Biochemist: This site on an alkyl hydroperoxide reductase from Actinomycetota mixes loops and helices, with charges of both signs and few large hydrophobic side chains. How does a minibinder compete with water for such a surface?

The target is: MSDDASLPADLPVPEDDGGAAHLPGTTLPSVELRGTGGGTVRLDALGPGRTVLYVYPLTSRPGTELPEGWDAFPGARGCTPEACGFRDHHGELLAAGAARVFGLSSQDTDYQREVVERLHLPFEMLSDPALSLAEAGAEDGDGGLALPTFDIGGMTLYRRLTLIVRDGAVEHVFYPVFPPDEHADEVLAWLRRNPV

The starting binder is: SEEEAEELREELLELLKEFLKEKGVSEKLMEKLYDKFKNYIYKMSNENFFKFVKKIANFYFGTDKIDDLDDEQKMTFVELAESMMY

Predicted structure:
Amino acid sequence: MSDDASLPADLPVPEDDGGAAHLPGTTLPSVELRGTGGGTVRLDALGPGRTVLYVYPLTSRPGTELPEGWDAFPGARGCTPEACGFRDHHGELLAAGAARVFGLSSQDTDYQREVVERLHLPFEMLSDPALSLAEAGAEDGDGGLALPTFDIGGMTLYRRLTLIVRDGAVEHVFYPVFPPDEHADEVLAWLRRNPV
Amino acid sequence: SEEEAEELREELLELLKEFLKEKGVSEKLMEKLYDKFKNYIYKMSNENFFKFVKKIANFYFGTDKIDDLDDEQKMTFVELAESMMY
């Protein structure tokens, strides 16, 4: 467990801007994303039981430069500690009723595969470089999730949030997520309080 | 001990410098990342710092002690430790 040592105490705290208020009860769209496991995953066909789908902005590699302003942008920093939290608690999450865990970002699958290997993640990362889940859906609001995003360094990235998906729809939303290194514990506690 | 914690922090900082030189990063980026990592490990209490080091060494290499690692393993160790800032 790395919760005591992961992030500086003075990181800016994201405020709830309402960007996820529409998500509870929303049906998952007919979107197919590549996964680090070698195939694709359809979001409208995740399978029985609960899926923990945590969305993160961007995991960088050691010794590389982050976008200008990264450390000062609320909620941007902390993707590695968050992933390690879900890794360390993975067995407990499954025991508490999660059928599967996915991470999701706009980074491509080759990039995400390096992260999975370096951190020894026991779950797949899903790749959405087109930001398909940021769309409000086709005309008339059908099928979209309108996930919140932000712009930094010439990129558009997803804001950090986590969905509990059940029976093809969003059962619960964690947003904003902070601190990210304690977030897997937060999800685990929720699953334990809300058994199926 | 206080002395052991200080020596270990200094060792990690030296390892980080070596890692960053091997990555070929610019001198400006090396200074920035060094200062960030130094701040990161020095803000921990000594107890939490030892837990941090032990957890990485144990999870990835099966040992509680960084002294058991060879030079290449120490480079991998500091790479993983630095990545926890992101």

Structural biologist: At first the binder has no dependable placement on it. Every structure and binding effect here comes from prediction, so each is a plausible estimate and none is a measurement.

Biochemist: Each trial mutates the best design so far, the parent. What does M85->D do, in the binder's fourth helix?

Structural biologist: Computed binding goes down. A flexible hydrophobic side chain becomes a short acid, but neither version docks convincingly, so no contact explains the drop.

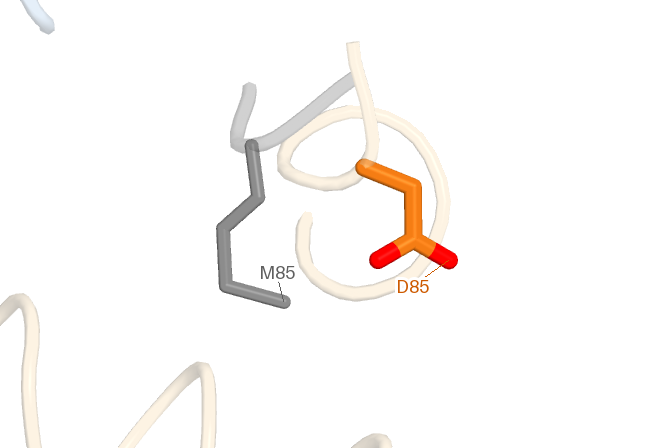
M85->D, with the old binder overlaid on the new pose and no target residue near enough to draw; close-ups show old side chains gray, new ones orange and target residues blue. Throughout, dashed lines are the polar contacts of just the one model drawn; the text goes by what most predictions agree on, which may be fewer bonds.

Biochemist: And S83->L, in the same helix?

Structural biologist: It lowers computed binding. Leucine trades a hydroxyl for greasy bulk, and the placement stays uncertain.

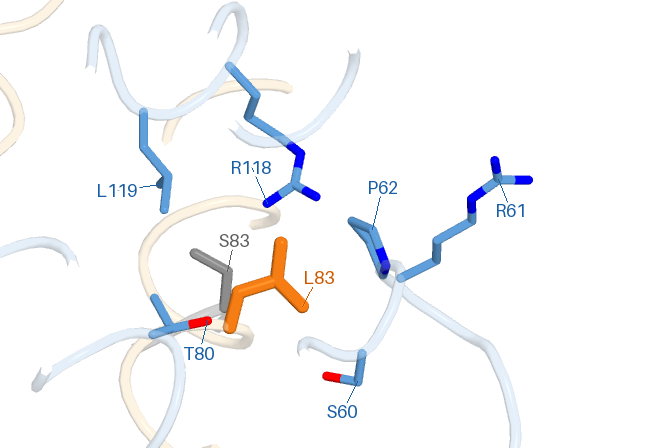
S83->L, with target residues including P62, T80 and R118.

Biochemist: What about E79->W?

Structural biologist: Computed binding holds level. The tryptophan, also in helix four, does find a position against target P62 and R118, both reasonable partners for a flat ring, but that earns no advantage and the glutamate stays.

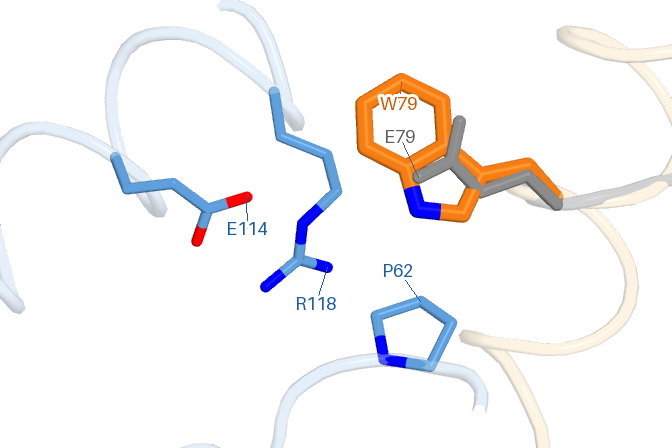
E79->W, with target P62, E114 and R118.

Biochemist: E82->P?

Structural biologist: Down goes computed binding, with the docking still unresolved. Proline lacks a backbone NH and may disturb helix four, though that is only an inference.

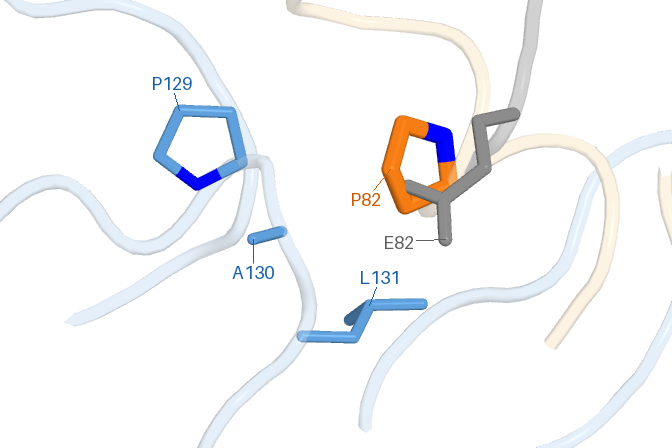
E82->P, with the old binder overlaid on the new pose, beside target P129, A130 and L131.

Biochemist: How does M85->L fare?

Structural biologist: Computed binding goes down here too, again without a reliable pose. Leucine is also hydrophobic, so that property alone apparently cannot replace methionine.

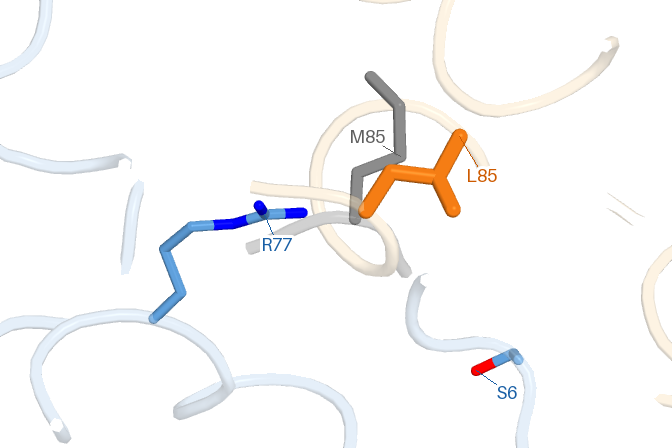
M85->L, with target S6 and R77.

Biochemist: And Y86->E, at the binder's C-terminus?

Structural biologist: That reduces computed binding. An acid replaces the aromatic ring, but the placement is too doubtful to blame a particular contact. The starting design remains the parent.

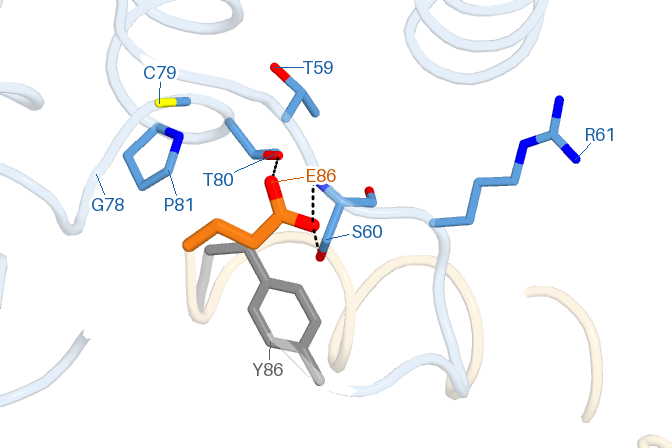
Y86->E, with target residues including S60, R61, G78 and C79.

Biochemist: What happens with F19->Y, in the first helix?

Structural biologist: Computed binding goes up, and this becomes the parent. The binder now takes a defined position, with Y19 lying against target P62. Aromatic rings suit proline, but phenylalanine has a ring too, so that contact doesn't fully explain why the hydroxyl helps.

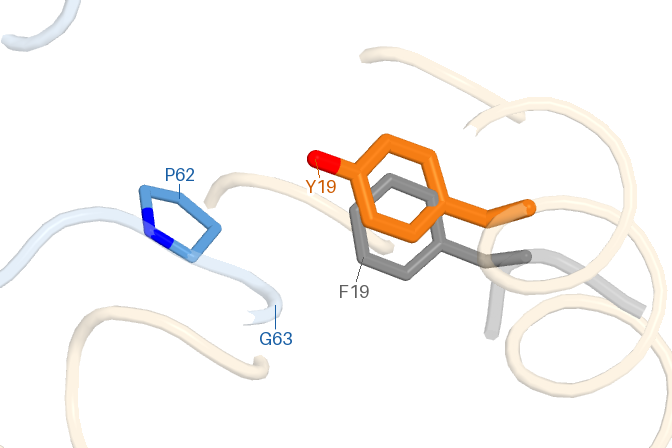
F19->Y, with target P62 and G63.

Biochemist: K32->R, in the second helix?

Structural biologist: Computed binding is essentially unchanged. Lysine forms a salt bridge with target E65, and so does arginine. Either cation seems to serve, and the parent keeps lysine.

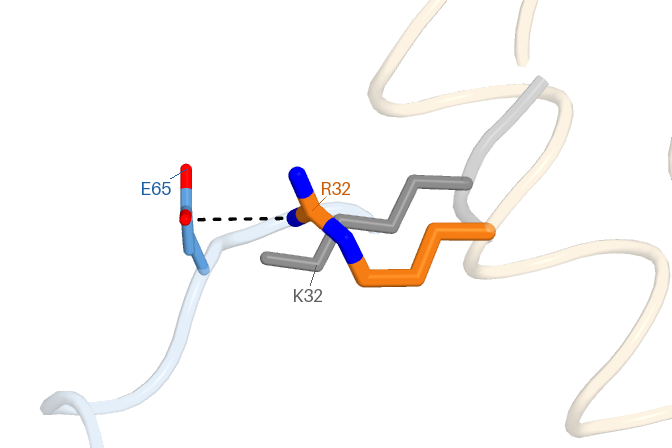
K32->R, with target E65.

Biochemist: What does M85->H do?

Structural biologist: Computed binding goes down sharply. In the parent, the backbone of M85 hydrogen-bonds to target R77; with histidine, the binder loses its defined position. A backbone bond doesn't explain a side-chain preference, but since aspartate, leucine and histidine all fall short, methionine's slender, flexible shape may matter.

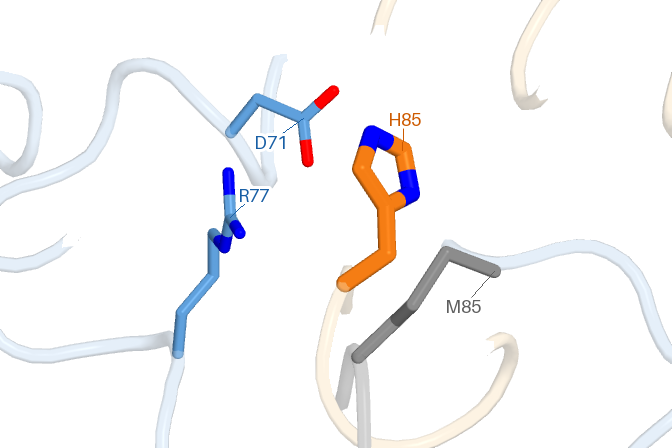
M85->H, with target D71 and R77.

Biochemist: And L33->V, in helix two?

Structural biologist: It leaves computed binding about where it was. Leucine rests against target G63, while the shorter valine makes no lasting contact, and binder N48 also comes away from target A5. Both contacts look dispensable, but with nothing gained, leucine stays.

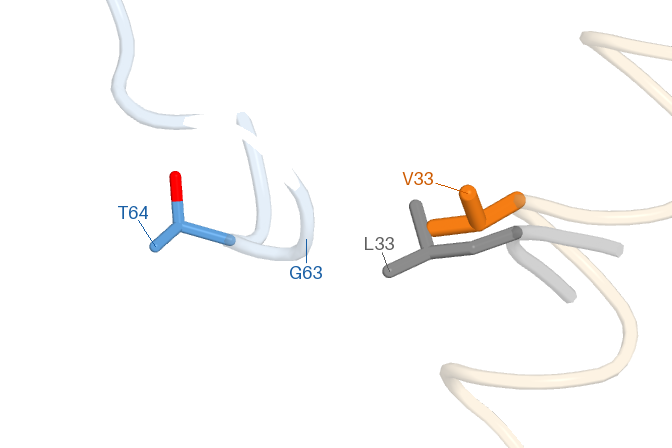
L33->V, with target G63 and T64.

Biochemist: Then L33->A?

Structural biologist: Computed binding drops, and the docking becomes uncertain. Losing G63 is unlikely to be the whole reason, because valine loses it too. The position may need some hydrophobic bulk to support the binder's own helices.

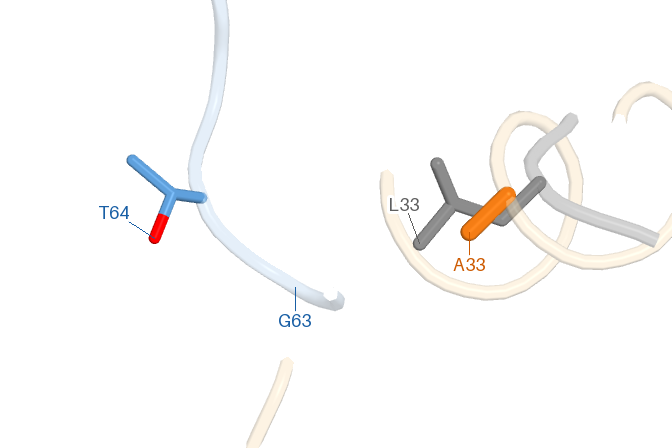
L33->A, with target G63 and T64.

Biochemist: What about Y86->R?

Structural biologist: Computed binding goes up by a wide margin, giving a new parent. Tyrosine lies against target S60 and L66, and its backbone hydrogen-bonds to the backbone of G78 and C79. Arginine keeps those backbone bonds, lies along S60, R61 and P62, and adds hydrogen bonds to S60 and the backbone of R61 and T64. Its long reach and hydrogen-bond donors probably suit the loop's exposed oxygens, which glutamate could not satisfy. Elsewhere, binder K36 settles against target L66, while binder S83 leaves P62.

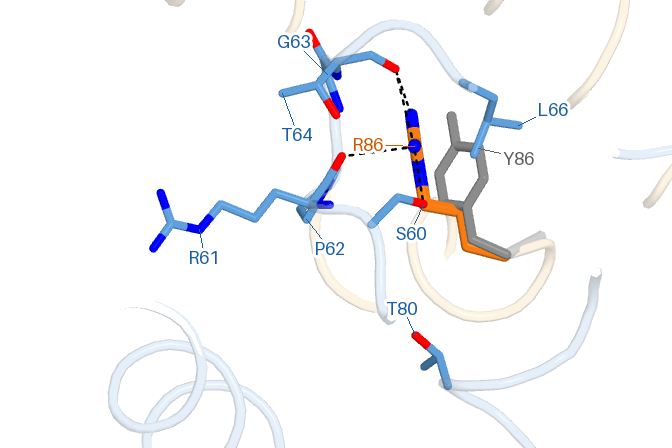
Y86->R, with target residues including S60, R61, P62 and T64.

Biochemist: K23->N, in helix one?

Structural biologist: There is no real change in computed binding, so lysine stays. It touches target G63, whereas asparagine has no persistent partner. Binder K55 gains a salt bridge to target D4 and binder K36 slips off L66, so the changes may offset each other or simply matter little.

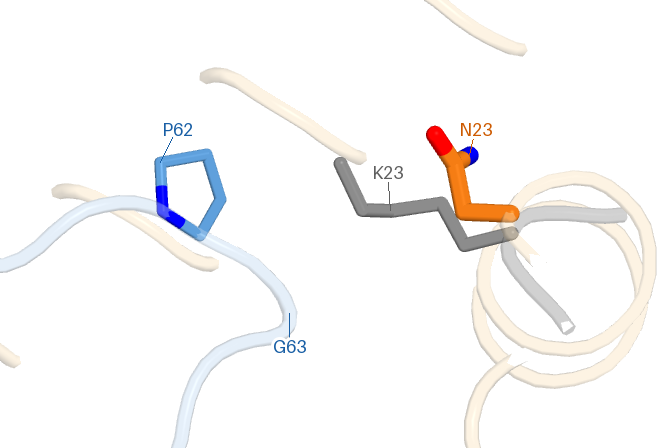
K23->N, with target P62 and G63.

Biochemist: And K36->S, in helix two?

Structural biologist: Computed binding stays about the same, and the parent stands. Lysine touches target L66 and forms a salt bridge with D71, but also sits near the positive R77. Serine gives all of that up, perhaps shedding attraction and repulsion in similar measure.

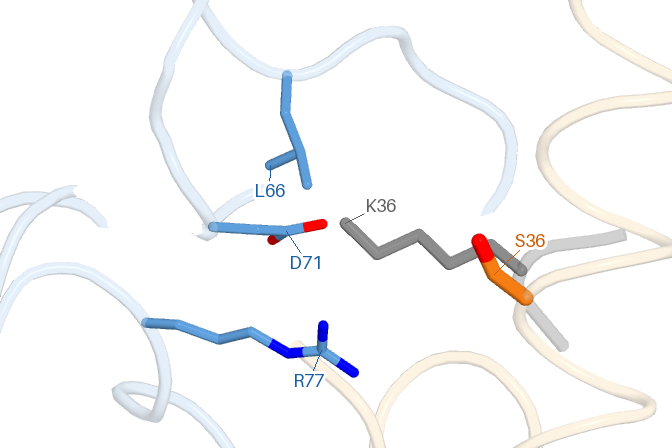
K36->S, with target L66, D71 and R77.

Biochemist: How does S83->E fare?

Structural biologist: Computed binding goes up, and the mutation is kept. Serine hydrogen-bonds to target R118 and, through its backbone, to T80. Glutamate forms a salt bridge with R118 and lies against it, P62 and T80. Charge pairing is the likely benefit, and leucine, tried on the starting design, offers none. The gain comes despite losses: binder Y60 gives up its hydrogen bond to the target's L119 backbone, binder E79 leaves R118, and binder R86 loses its backbone bond to C79.

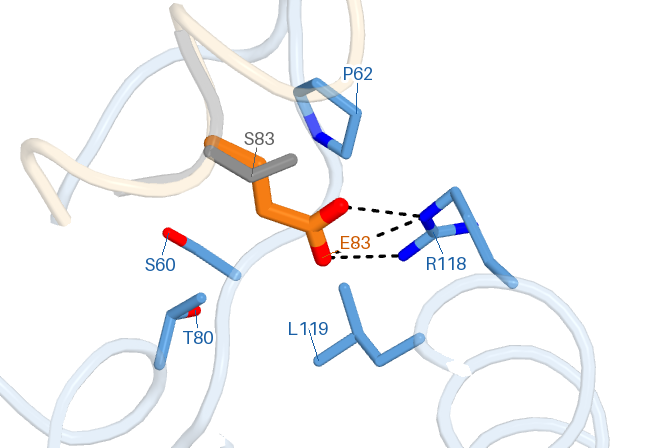
S83->E, with target residues including P62, T80 and R118.

Biochemist: Which design is best overall?

Structural biologist: The one with F19->Y + Y86->R + S83->E. Its computed binding is far above the start's, and its interface is predicted with confidence.

Its sequence is: SEEEAEELREELLELLKEYLKEKGVSEKLMEKLYDKFKNYIYKMSNENFFKFVKKIANFYFGTDKIDDLDDEQKMTFVELAEEMMR

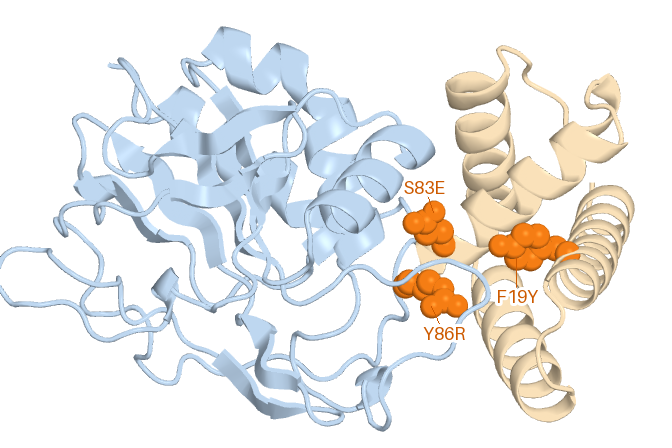
The final complex, with the target pale blue, the binder pale orange and side chains that differ from the start as orange spheres.

Biochemist: So what does this target want from a binder?

Structural biologist: The predictions favor an interface centred on the binder's C-terminal end: arginine at 86 to hydrogen-bond with the target's S60 to T64 loop, glutamate at 83 to pair with target R118, and methionine at 85, whose backbone meets target R77. They also favor tyrosine at 19, although its P62 contact is not evident in the final model.

Around these, binder position 32 takes either lysine or arginine opposite target E65, and 33 needs hydrophobic bulk, with valine being enough. Binder F59 and Y60 lie against target H120, and M84 against P81 and C84, though those positions go untested. The lysines at 23 and 36 look replaceable, and tryptophan at 79 adds nothing. The predictions argue against alanine at 33, proline at 82, leucine at 83, glutamate at 86, and aspartate, leucine or histidine at 85.